Researcher: A binder at this site must cover a hydrophobic patch while accommodating the glutamates and exposed backbone around it. The target is a VapC family toxin from a Sphingomonadales type II toxin-antitoxin system.

Its sequence is: MKLVDTSVVVKWFVAEAGQAEAELLIGEPLAAPDLLVVEVSNALWKKWRKRELEREHATTAQTMVGSFVELRPSRPFAEQALAIAFELGHPVYDCFYLAMSESLDVPIVTADARLKARCKGTRFERLLEVLR

The starting 84-residue minibinder is: DLMSDEQVDRLYEAFKRIFKLLGDNDPDVRKLYKELIRAMESDDKDDREARREKERIIRKKIRQVFRLFYEAHPARVKRRRERD

Backbone model:
């Protein structure tokens, strides 16, 4: 099982770099904290605003996320996520993924090089796989 | 790194749910659904080459499903509707 974040999942529904790599993850046992839906919804809304995606397609894409990714409650990880955010000096949203990854001992696949760089030299570095 | 039978079953159930939401409104989506289901249900005989070919077909059809979303760019969709 692997965790996936917004940077990976959005690539399934929009034409951007790394789309082919992200498609290879489809069908694997994937999970995420359910805040993923909030983040993906905002990303899809931005694409609609830029006229890169129709409203109906954005709505359908949002619905499809749960078909490929097991969405688990974020709340149980909230205390761990905040502690990690203090430790790293990093926004708490990404720290929910780190907390869940550490708790389950499963890797996170991300296309966000900033997150990988932030975790370099920490106990979280081994948890992150950058989408190639 | 062949797709396992469990992965094929997860994809089969996922796309069944997705195409219930989409397929009744678009003949091209309905056709693509039937082709994907047929590929997923094909006999692979536990042969490594047959499993690779089955996986290649499934991956190709999955890519075609996702291309429906990004090829529906507003400018392209508007231009298509205005032709006729």
């Amino acid at each position: 099982m692997k965790l996936v974040d917004t940077s990976v999942v959005v690539k399934w529904f929009v034409a951007e770099a790394g789309q082919a790599e992200a498609e290879l993850l489809i069908g694997e046992p994937l999970a995420a904290p359910d805040l993923l839906v909030v983040e993906v919804s905002n990303a899809l809304w931005k694409k609609w605003r830029k006229r890169e995606l129709e409203r109906e397609h954005a709505t359908t894409a949002q619905t499809m996320v749960g078909s490929f990714v097991e969405l688990r409650p974020s709340r149980p990880f909230a205390e761990q996520a905040l502690a990690i955010a203090f430790e790293l000096g990093h926004p708490v949203y990404d720290c929910f993924y780190l907390a869940m990854s550490e708790s389950l001992d499963v890797p996170i696949v991300t296309a966000d090089a900033r997150l990988k760089a932030r975790c370099k030299g920490t106990r979280f570095e081994r948890l992150l796989e950058v989408l190639r | 790194d062949l797709m396992s039978d469990e992965q094929v079953d997860r994809l089969y159930e996922a796309f069944k749910r997705i195409f219930k939401l989409l397929g009744d409104n678009d003949p091209d989506v309905r056709k693509l659904y039937k082709e994907l289901i047929r590929a997923m249900e094909s006999d692979d005989k536990d042969d490594r080459e047959a499993r690779r070919e089955k996986e290649r077909i499934i991956r190709k059809k999955i890519r075609q499903v996702f291309r429906l979303f990004y090829e529906a760019h507003p400018a392209r969709v508007k231009r298509r509707r205005e032709r006729d």

Modeller: Binder helices 1 and 3 cover that patch, formed by target Phe13, Ile26, Met64 and Phe68. All structures and outcomes here come from comparing computed interfaces, with nothing measured.

Researcher: The first variant changes binder Leu21 to Met, Arg59 to Tyr, Phe66 to Tyr and Ala72 to Gly. Phe66 sits on the patch, Arg59 hydrogen-bonds to target backbone, and the others make marginal contact.

Modeller: It is predicted to bind worse, with no reliable placement. Burying a hydroxyl at position 66 may be costly, though no mutation is isolated.

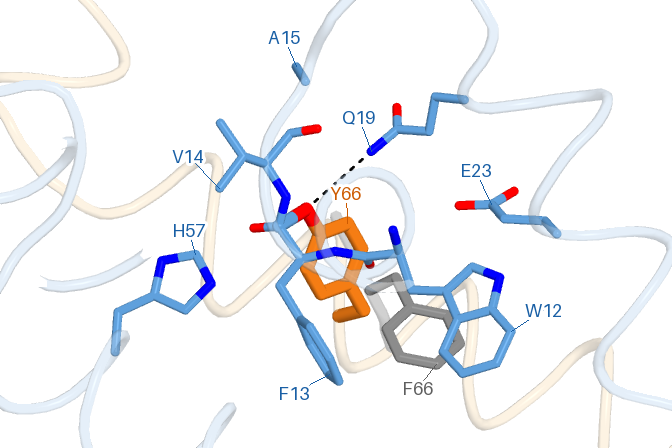
Phe66 to Tyr near target Trp12 and Phe13, with the old side chain gray, the new orange and target residues blue. These views use one predicted model apiece and draw its polar contacts as dashes; the text follows the consensus of the predictions, so the two can differ.

Researcher: What about Phe69 to Arg alone? The ring rests on target His57, Thr60, Ala61 and Met64.

Modeller: Predicted binding is worse, and the pose becomes uncertain. This largely nonpolar surface probably suits a ring better than a charge.

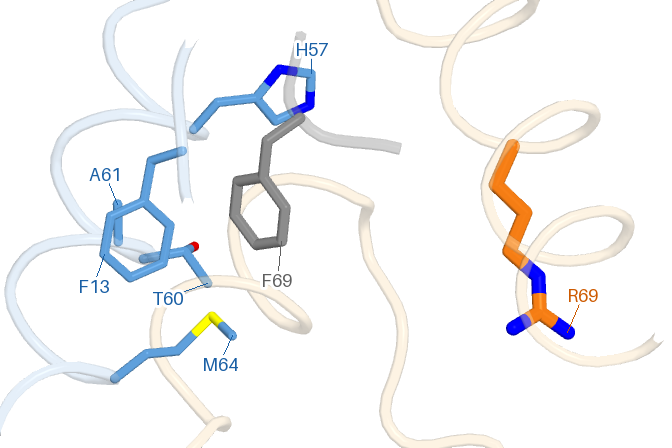
Phe69 to Arg, overlaid on the earlier pose beside target His57, Thr60 and Met64.

Researcher: Consider Arg10 to Lys, Tyr70 to Arg and Ala72 to Gly. Arg10 hydrogen-bonds to target Gly27, Tyr70 meets target Val14, Ala15 and Gln19, and Ala72 is peripheral.

Modeller: This variant is predicted to bind better and becomes the incumbent, the design that subsequent mutations build on. The pose shifts, and Arg70 hydrogen-bonds to target Trp12's backbone and forms a salt bridge with Glu23. That plausibly helps, since Lys10 and Gly72 only graze the target, but the three changed together.

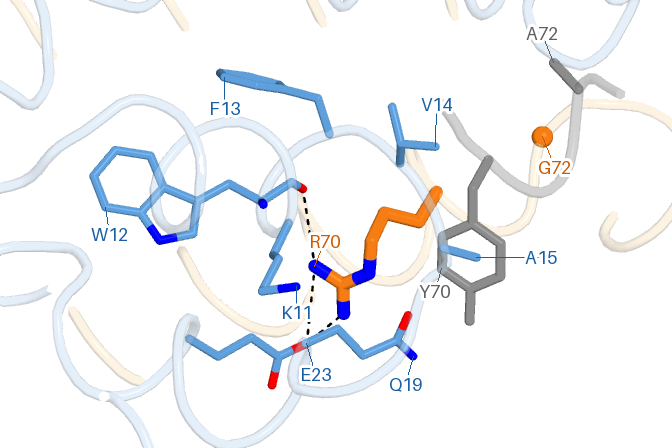
Tyr70 to Arg and Ala72 to Gly, with target Trp12, Phe13 and Glu23.

Researcher: And His73 to Asn? This loop histidine has no lasting target contact.

Modeller: Binding is predicted to be better, so Asn73 stays. It hydrogen-bonds to the backbone of target Glu52 and Glu54 and lies against Leu53 and His57. A smaller polar residue probably fits this target loop more closely.

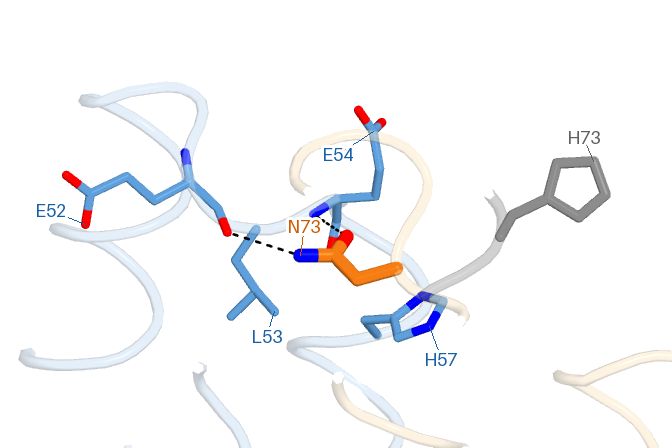
His73 to Asn by target Glu52 and Glu54, with the old binder overlaid on the new pose.

Researcher: Take Ala14 to Arg, Arg17 to Ile, Leu21 to Tyr and Phe66 to Asp. The first two skim the target, Leu21 touches its Glu56, His57 and Thr60, and Phe66 covers the patch.

Modeller: The variant is predicted to bind far worse and has no dependable pose. A carboxylate in the hydrophobic centre is a likely cause, though bulkier residues at 14 and 21 could also clash.

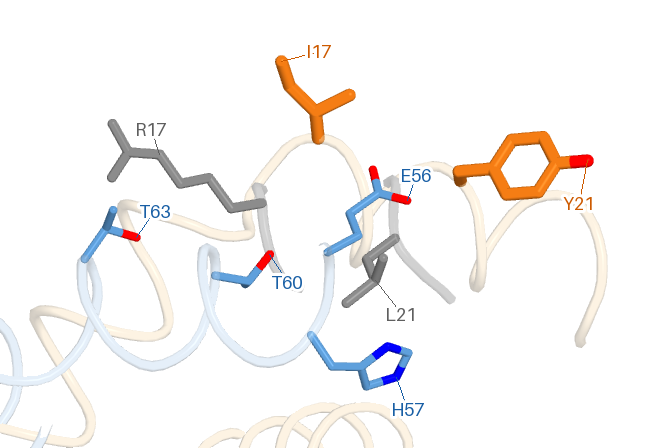
Leu21 to Tyr and Arg17 to Ile, overlaid on the earlier pose near target His57, Thr60 and Thr63.

Researcher: How about Arg67 to Lys and Ala75 to Tyr? Arg67 pairs with target Glu23, while Ala75, in helix 4, meets target Glu52, Leu53 and Glu54.

Modeller: Predicted binding is about the same, so the incumbent stands. Lys67 loses the salt bridge and Tyr75 additionally reaches target Arg51, effects that may cancel.

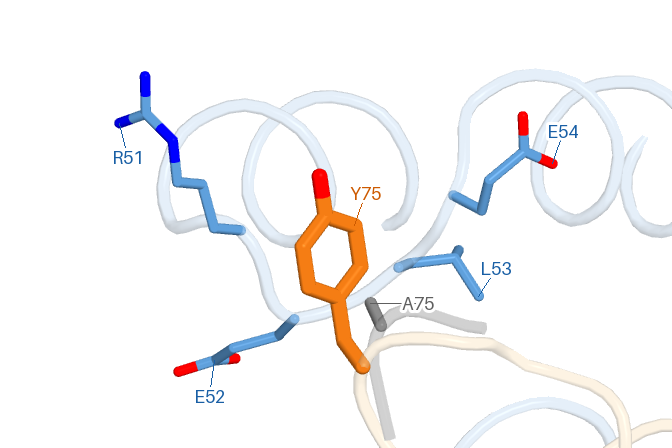
Ala75 to Tyr beside target Arg51 through Glu54.

Researcher: What follows from Lys10 to Arg, Arg17 to Gln and Arg70 to Tyr? Lys10 touches target Ser67, Arg17 grazes target Thr60, and Arg70 engages target Trp12 and Glu23.

Modeller: Far worse binding is predicted, without a trustworthy pose. Losing Arg70's polar contacts could be responsible, although two other mutations accompany it.

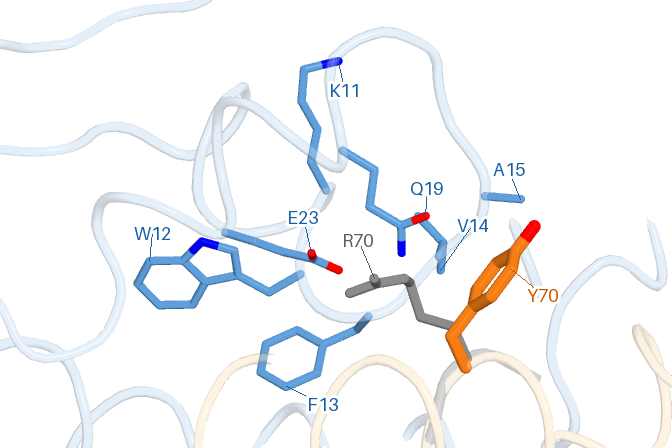
Arg70 to Tyr near target Trp12 and Glu23.

Researcher: Next come Arg17 to Lys, Arg63 to Val, Arg70 to Gln and Arg79 to Met. On the target, these arginines respectively graze Thr60, touch Glu23, bridge Trp12 and Glu23, and touch Glu52.

Modeller: This one is predicted to bind worse. The binder shifts, Val63 reaches target Trp12 and Phe68, Gln70 lacks the salt bridge, and Met79 disengages. Removing positive charge near glutamates may contribute.

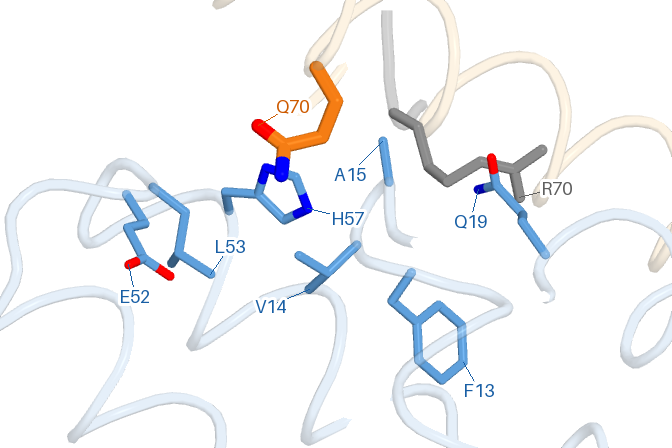
Arg70 to Gln with target Val14, Ala15 and His57.

Researcher: And Ile18 to Lys, Arg63 to Ile, Phe69 to Tyr and Pro74 to Leu? Their target partners include Met64, Glu23, Phe13 and Glu54, respectively.

Modeller: It is predicted to bind far worse, and its placement is unresolved. Lysine and a hydroxyl facing nonpolar surface are plausible liabilities.

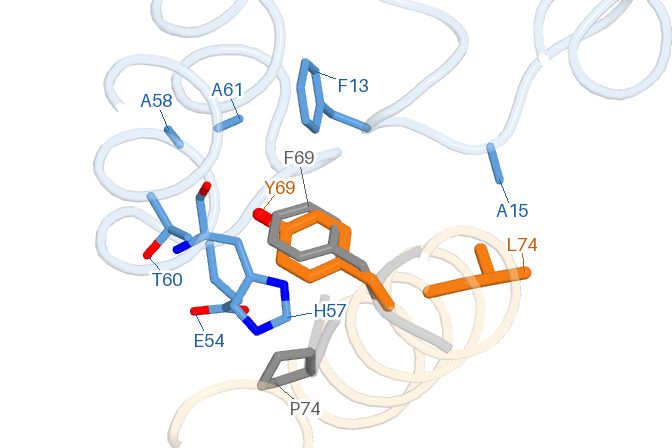
Phe69 to Tyr and Pro74 to Leu near target Phe13, Glu54 and His57.

Researcher: Consider Lys10 to Gln, Leu21 to Ala, Phe69 to Leu and Gly72 to Gln. Lys10 meets target Ser67, and the others gather around target His57.

Modeller: Predicted binding is far worse, with no credible pose. Shrinking positions 21 and 69 may remove packing, while Gln72 may crowd that histidine.

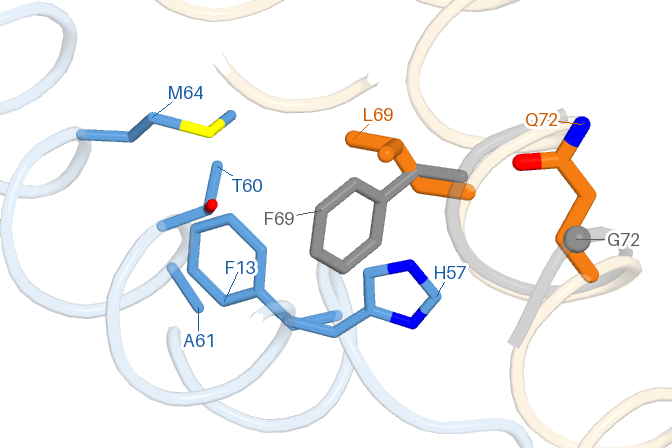
Phe69 to Leu and Gly72 to Gln near target His57 and Thr60.

Researcher: What of Phe15 to Leu with Arg70 to Gln? Phe15 contacts target Phe68, and Arg70 spans target Trp12 and Glu23.

Modeller: The variant is predicted to bind worse. Leu15 loses contact, while Gln70 hydrogen-bonds to target Gln19 and the backbone of Lys11 and Trp12. Neutral bonds may not replace arginine's charge, but the lost ring could matter too.

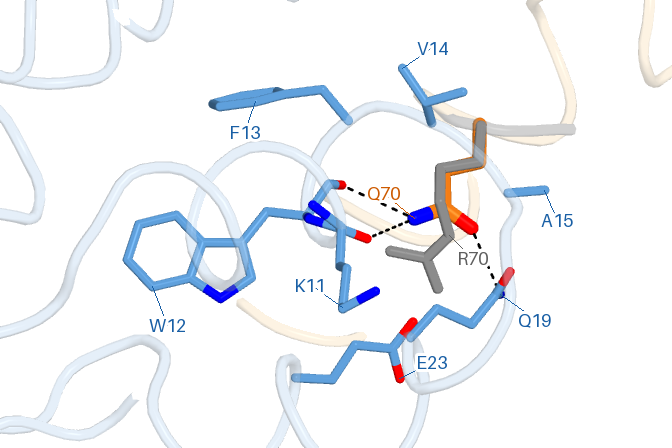
Arg70 to Gln among target Lys11, Trp12 and Gln19.

Researcher: Take Gln7 to Met, Ile18 to Leu and Ala75 to Gly. Their target partners are Ser67's backbone, Met64 and the Glu52 loop, respectively.

Modeller: Worse binding is predicted. Met7 moves to target Gly27 and Leu18 keeps its partner, but Gly75 only brushes the loop and binder Asn73 loses a hydrogen bond. A looser fit there may contribute.

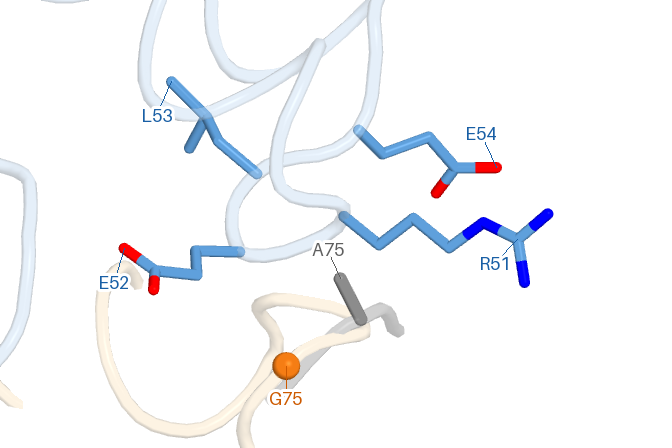
Ala75 to Gly beside target Arg51 through Glu54.

Researcher: And Asp1 to Asn, at a terminus with no stable target contact?

Modeller: Predicted binding is essentially unchanged, and the incumbent remains. Asn1 scarcely reaches target Pro29, probably too little to matter.

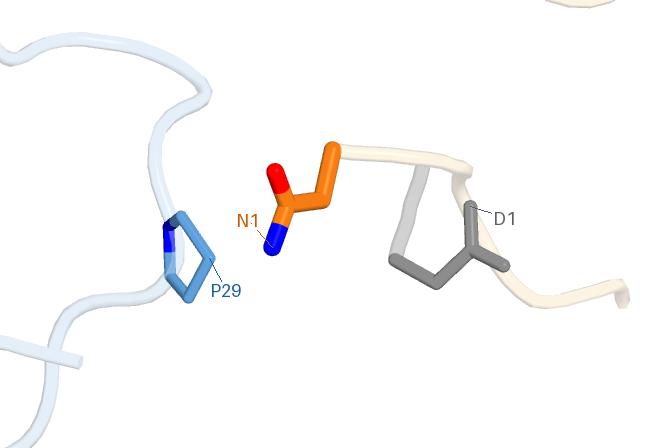
Asp1 to Asn near target Pro29, with the old binder overlaid on the new pose.

Researcher: How about Leu2 to Phe, Ile18 to Val and Asn73 to Thr? The first two touch target Gly27 and Met64, and Asn73 hydrogen-bonds to the target loop.

Modeller: It is predicted to bind about equally well and is not kept. Phe2 and Val18 retain their partners, while Thr73 touches only target Leu53. Asparagine's bonds may therefore be dispensable, or the other mutations may compensate.

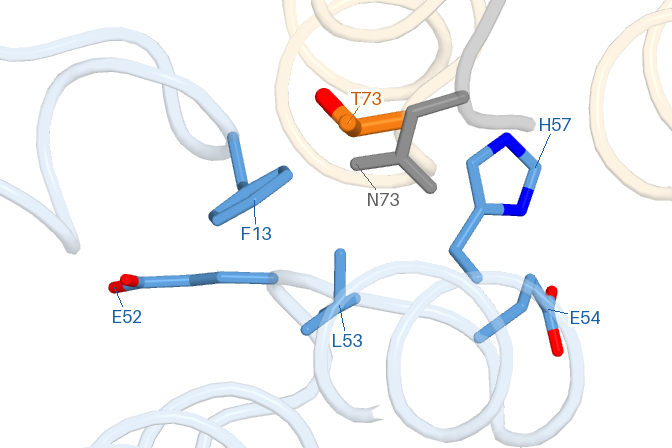
Asn73 to Thr by target Glu52, Leu53 and Glu54.

Researcher: Next are Arg17 to Leu, Ile62 to Met, Phe66 to Leu and Arg76 to Met. Arg17 skims target Thr60 and Thr63, Ile62 and Phe66 cover the patch, and Arg76 meets target Ala15.

Modeller: This variant is predicted to bind better, and all four carry forward. Leu17 lies against target Thr63 and Met64, Met62 and Leu66 keep the patch covered, and Met76 is marginal. Binder Phe69 also gains target Ala61 and Met64, suggesting a better overall hydrophobic fit.

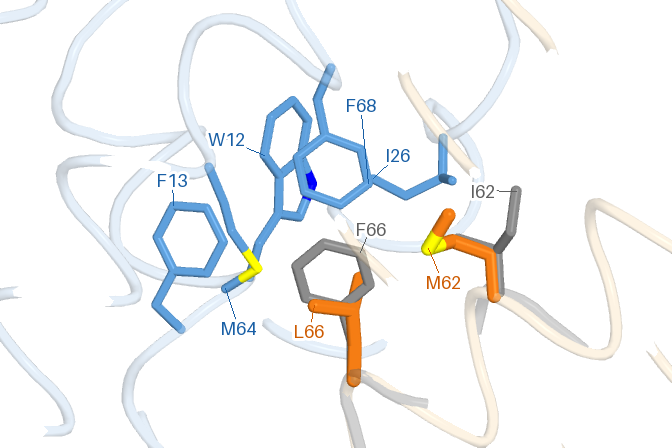
Phe66 to Leu and Ile62 to Met with target Phe13, Ile26 and Phe68.

Researcher: What about Val77 to Met? This helix 4 valine has no persistent target partner.

Modeller: Predicted binding hardly changes, so valine stays. Methionine finds no partner either, which probably explains the indifference.

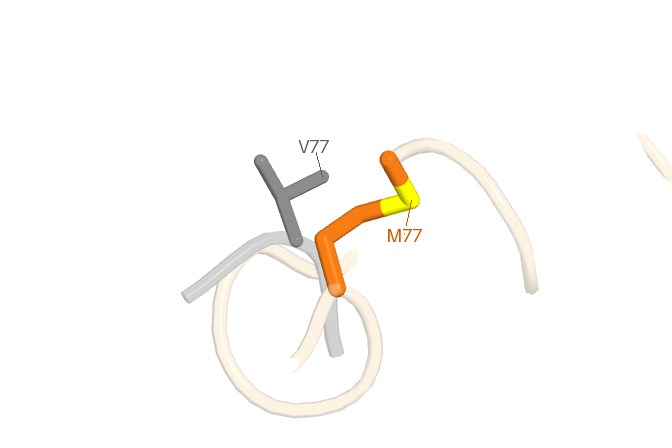
Val77 to Met, with no target residue close enough to draw.

Researcher: Consider Leu11 to Tyr and Arg59 to Ile. Leu11 touches target Phe68, and Arg59 hydrogen-bonds to target Gly27's backbone.

Modeller: Better binding is predicted, making this the incumbent. Tyr11 spans target Ile26, Gly27, Ser67 and Phe68 and hydrogen-bonds to Gly27's backbone. Ile59 rests on that glycine, and binder Arg63 gains bonds to the backbone of target Leu24 and Ile26. A ring with a polar tip seems suited to the patch's edge, though either mutation could drive the gain.

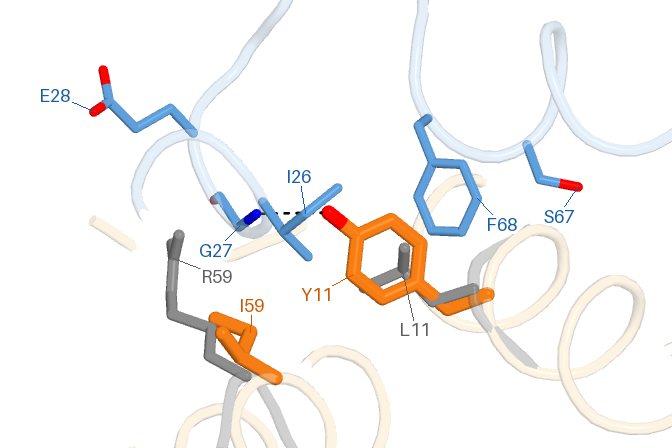
Leu11 to Tyr and Arg59 to Ile with target Ile26, Gly27 and Phe68.

Researcher: And Lys10 to Glu, Tyr11 to Lys and Leu17 to Val? Lys10 meets target Ser67, Tyr11 spans that edge, and Leu17 touches target Thr63.

Modeller: It is predicted to bind far worse. Lys11 hydrogen-bonds to target Ser67's backbone but lacks the ring's packing, while Glu10 and Val17 make only glancing contact. Lost coverage along helix 1 is the likely cost.

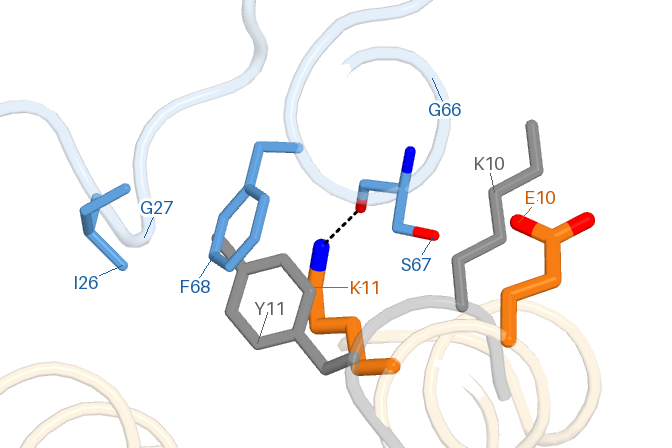
Tyr11 to Lys and Lys10 to Glu near target Gly27, Ser67 and Phe68.

Researcher: Which design is best overall?

Modeller: The incumbent carrying Lys10, Tyr11, Leu17, Ile59, Met62, Leu66, Arg70, Gly72, Asn73 and Met76. Its interface is confidently modelled, and it is predicted to bind far better than the start.

Its sequence is: DLMSDEQVDKYYEAFKLIFKLLGDNDPDVRKLYKELIRAMESDDKDDREARREKERIIIKKMRQVLRLFREGNPAMVKRRRERD

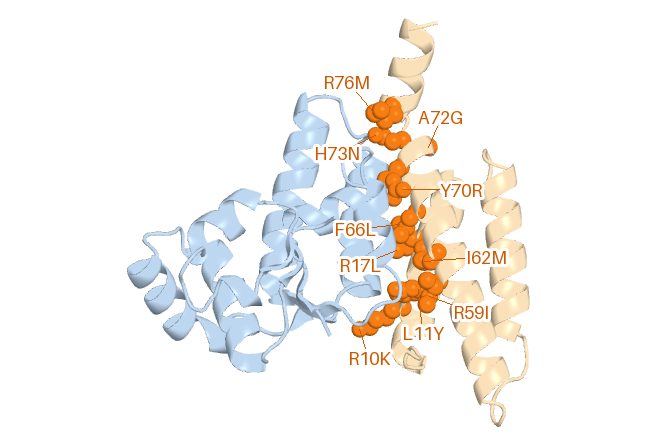
The final complex, with the target pale blue, the binder pale orange and side chains differing from the start as orange spheres.

Researcher: What does this target want from a binder?

Modeller: The predictions favor nonpolar binder residues at 17, 18, 21, 62 and 66, together with Phe69, over the patch and the helix bearing target Thr60. Around the rim they favor Tyr11 reaching target Gly27, arginines at 63 and 70 bonding to backbone near target Glu23 and Trp12, and a small polar residue at 73 against the target's Glu52 loop. Arg70's salt bridge is absent from the final model, where binder Arg67 pairs with that glutamate.

They disfavor charge or added polarity at binder positions 18, 66 and 69, replacing Arg70 or Tyr11, and trimming side chains at 21, 69 or 75. Only the gain from Asn73 and the loss from Arg69 rest on single mutations, so the other preferences are inferences from combined changes.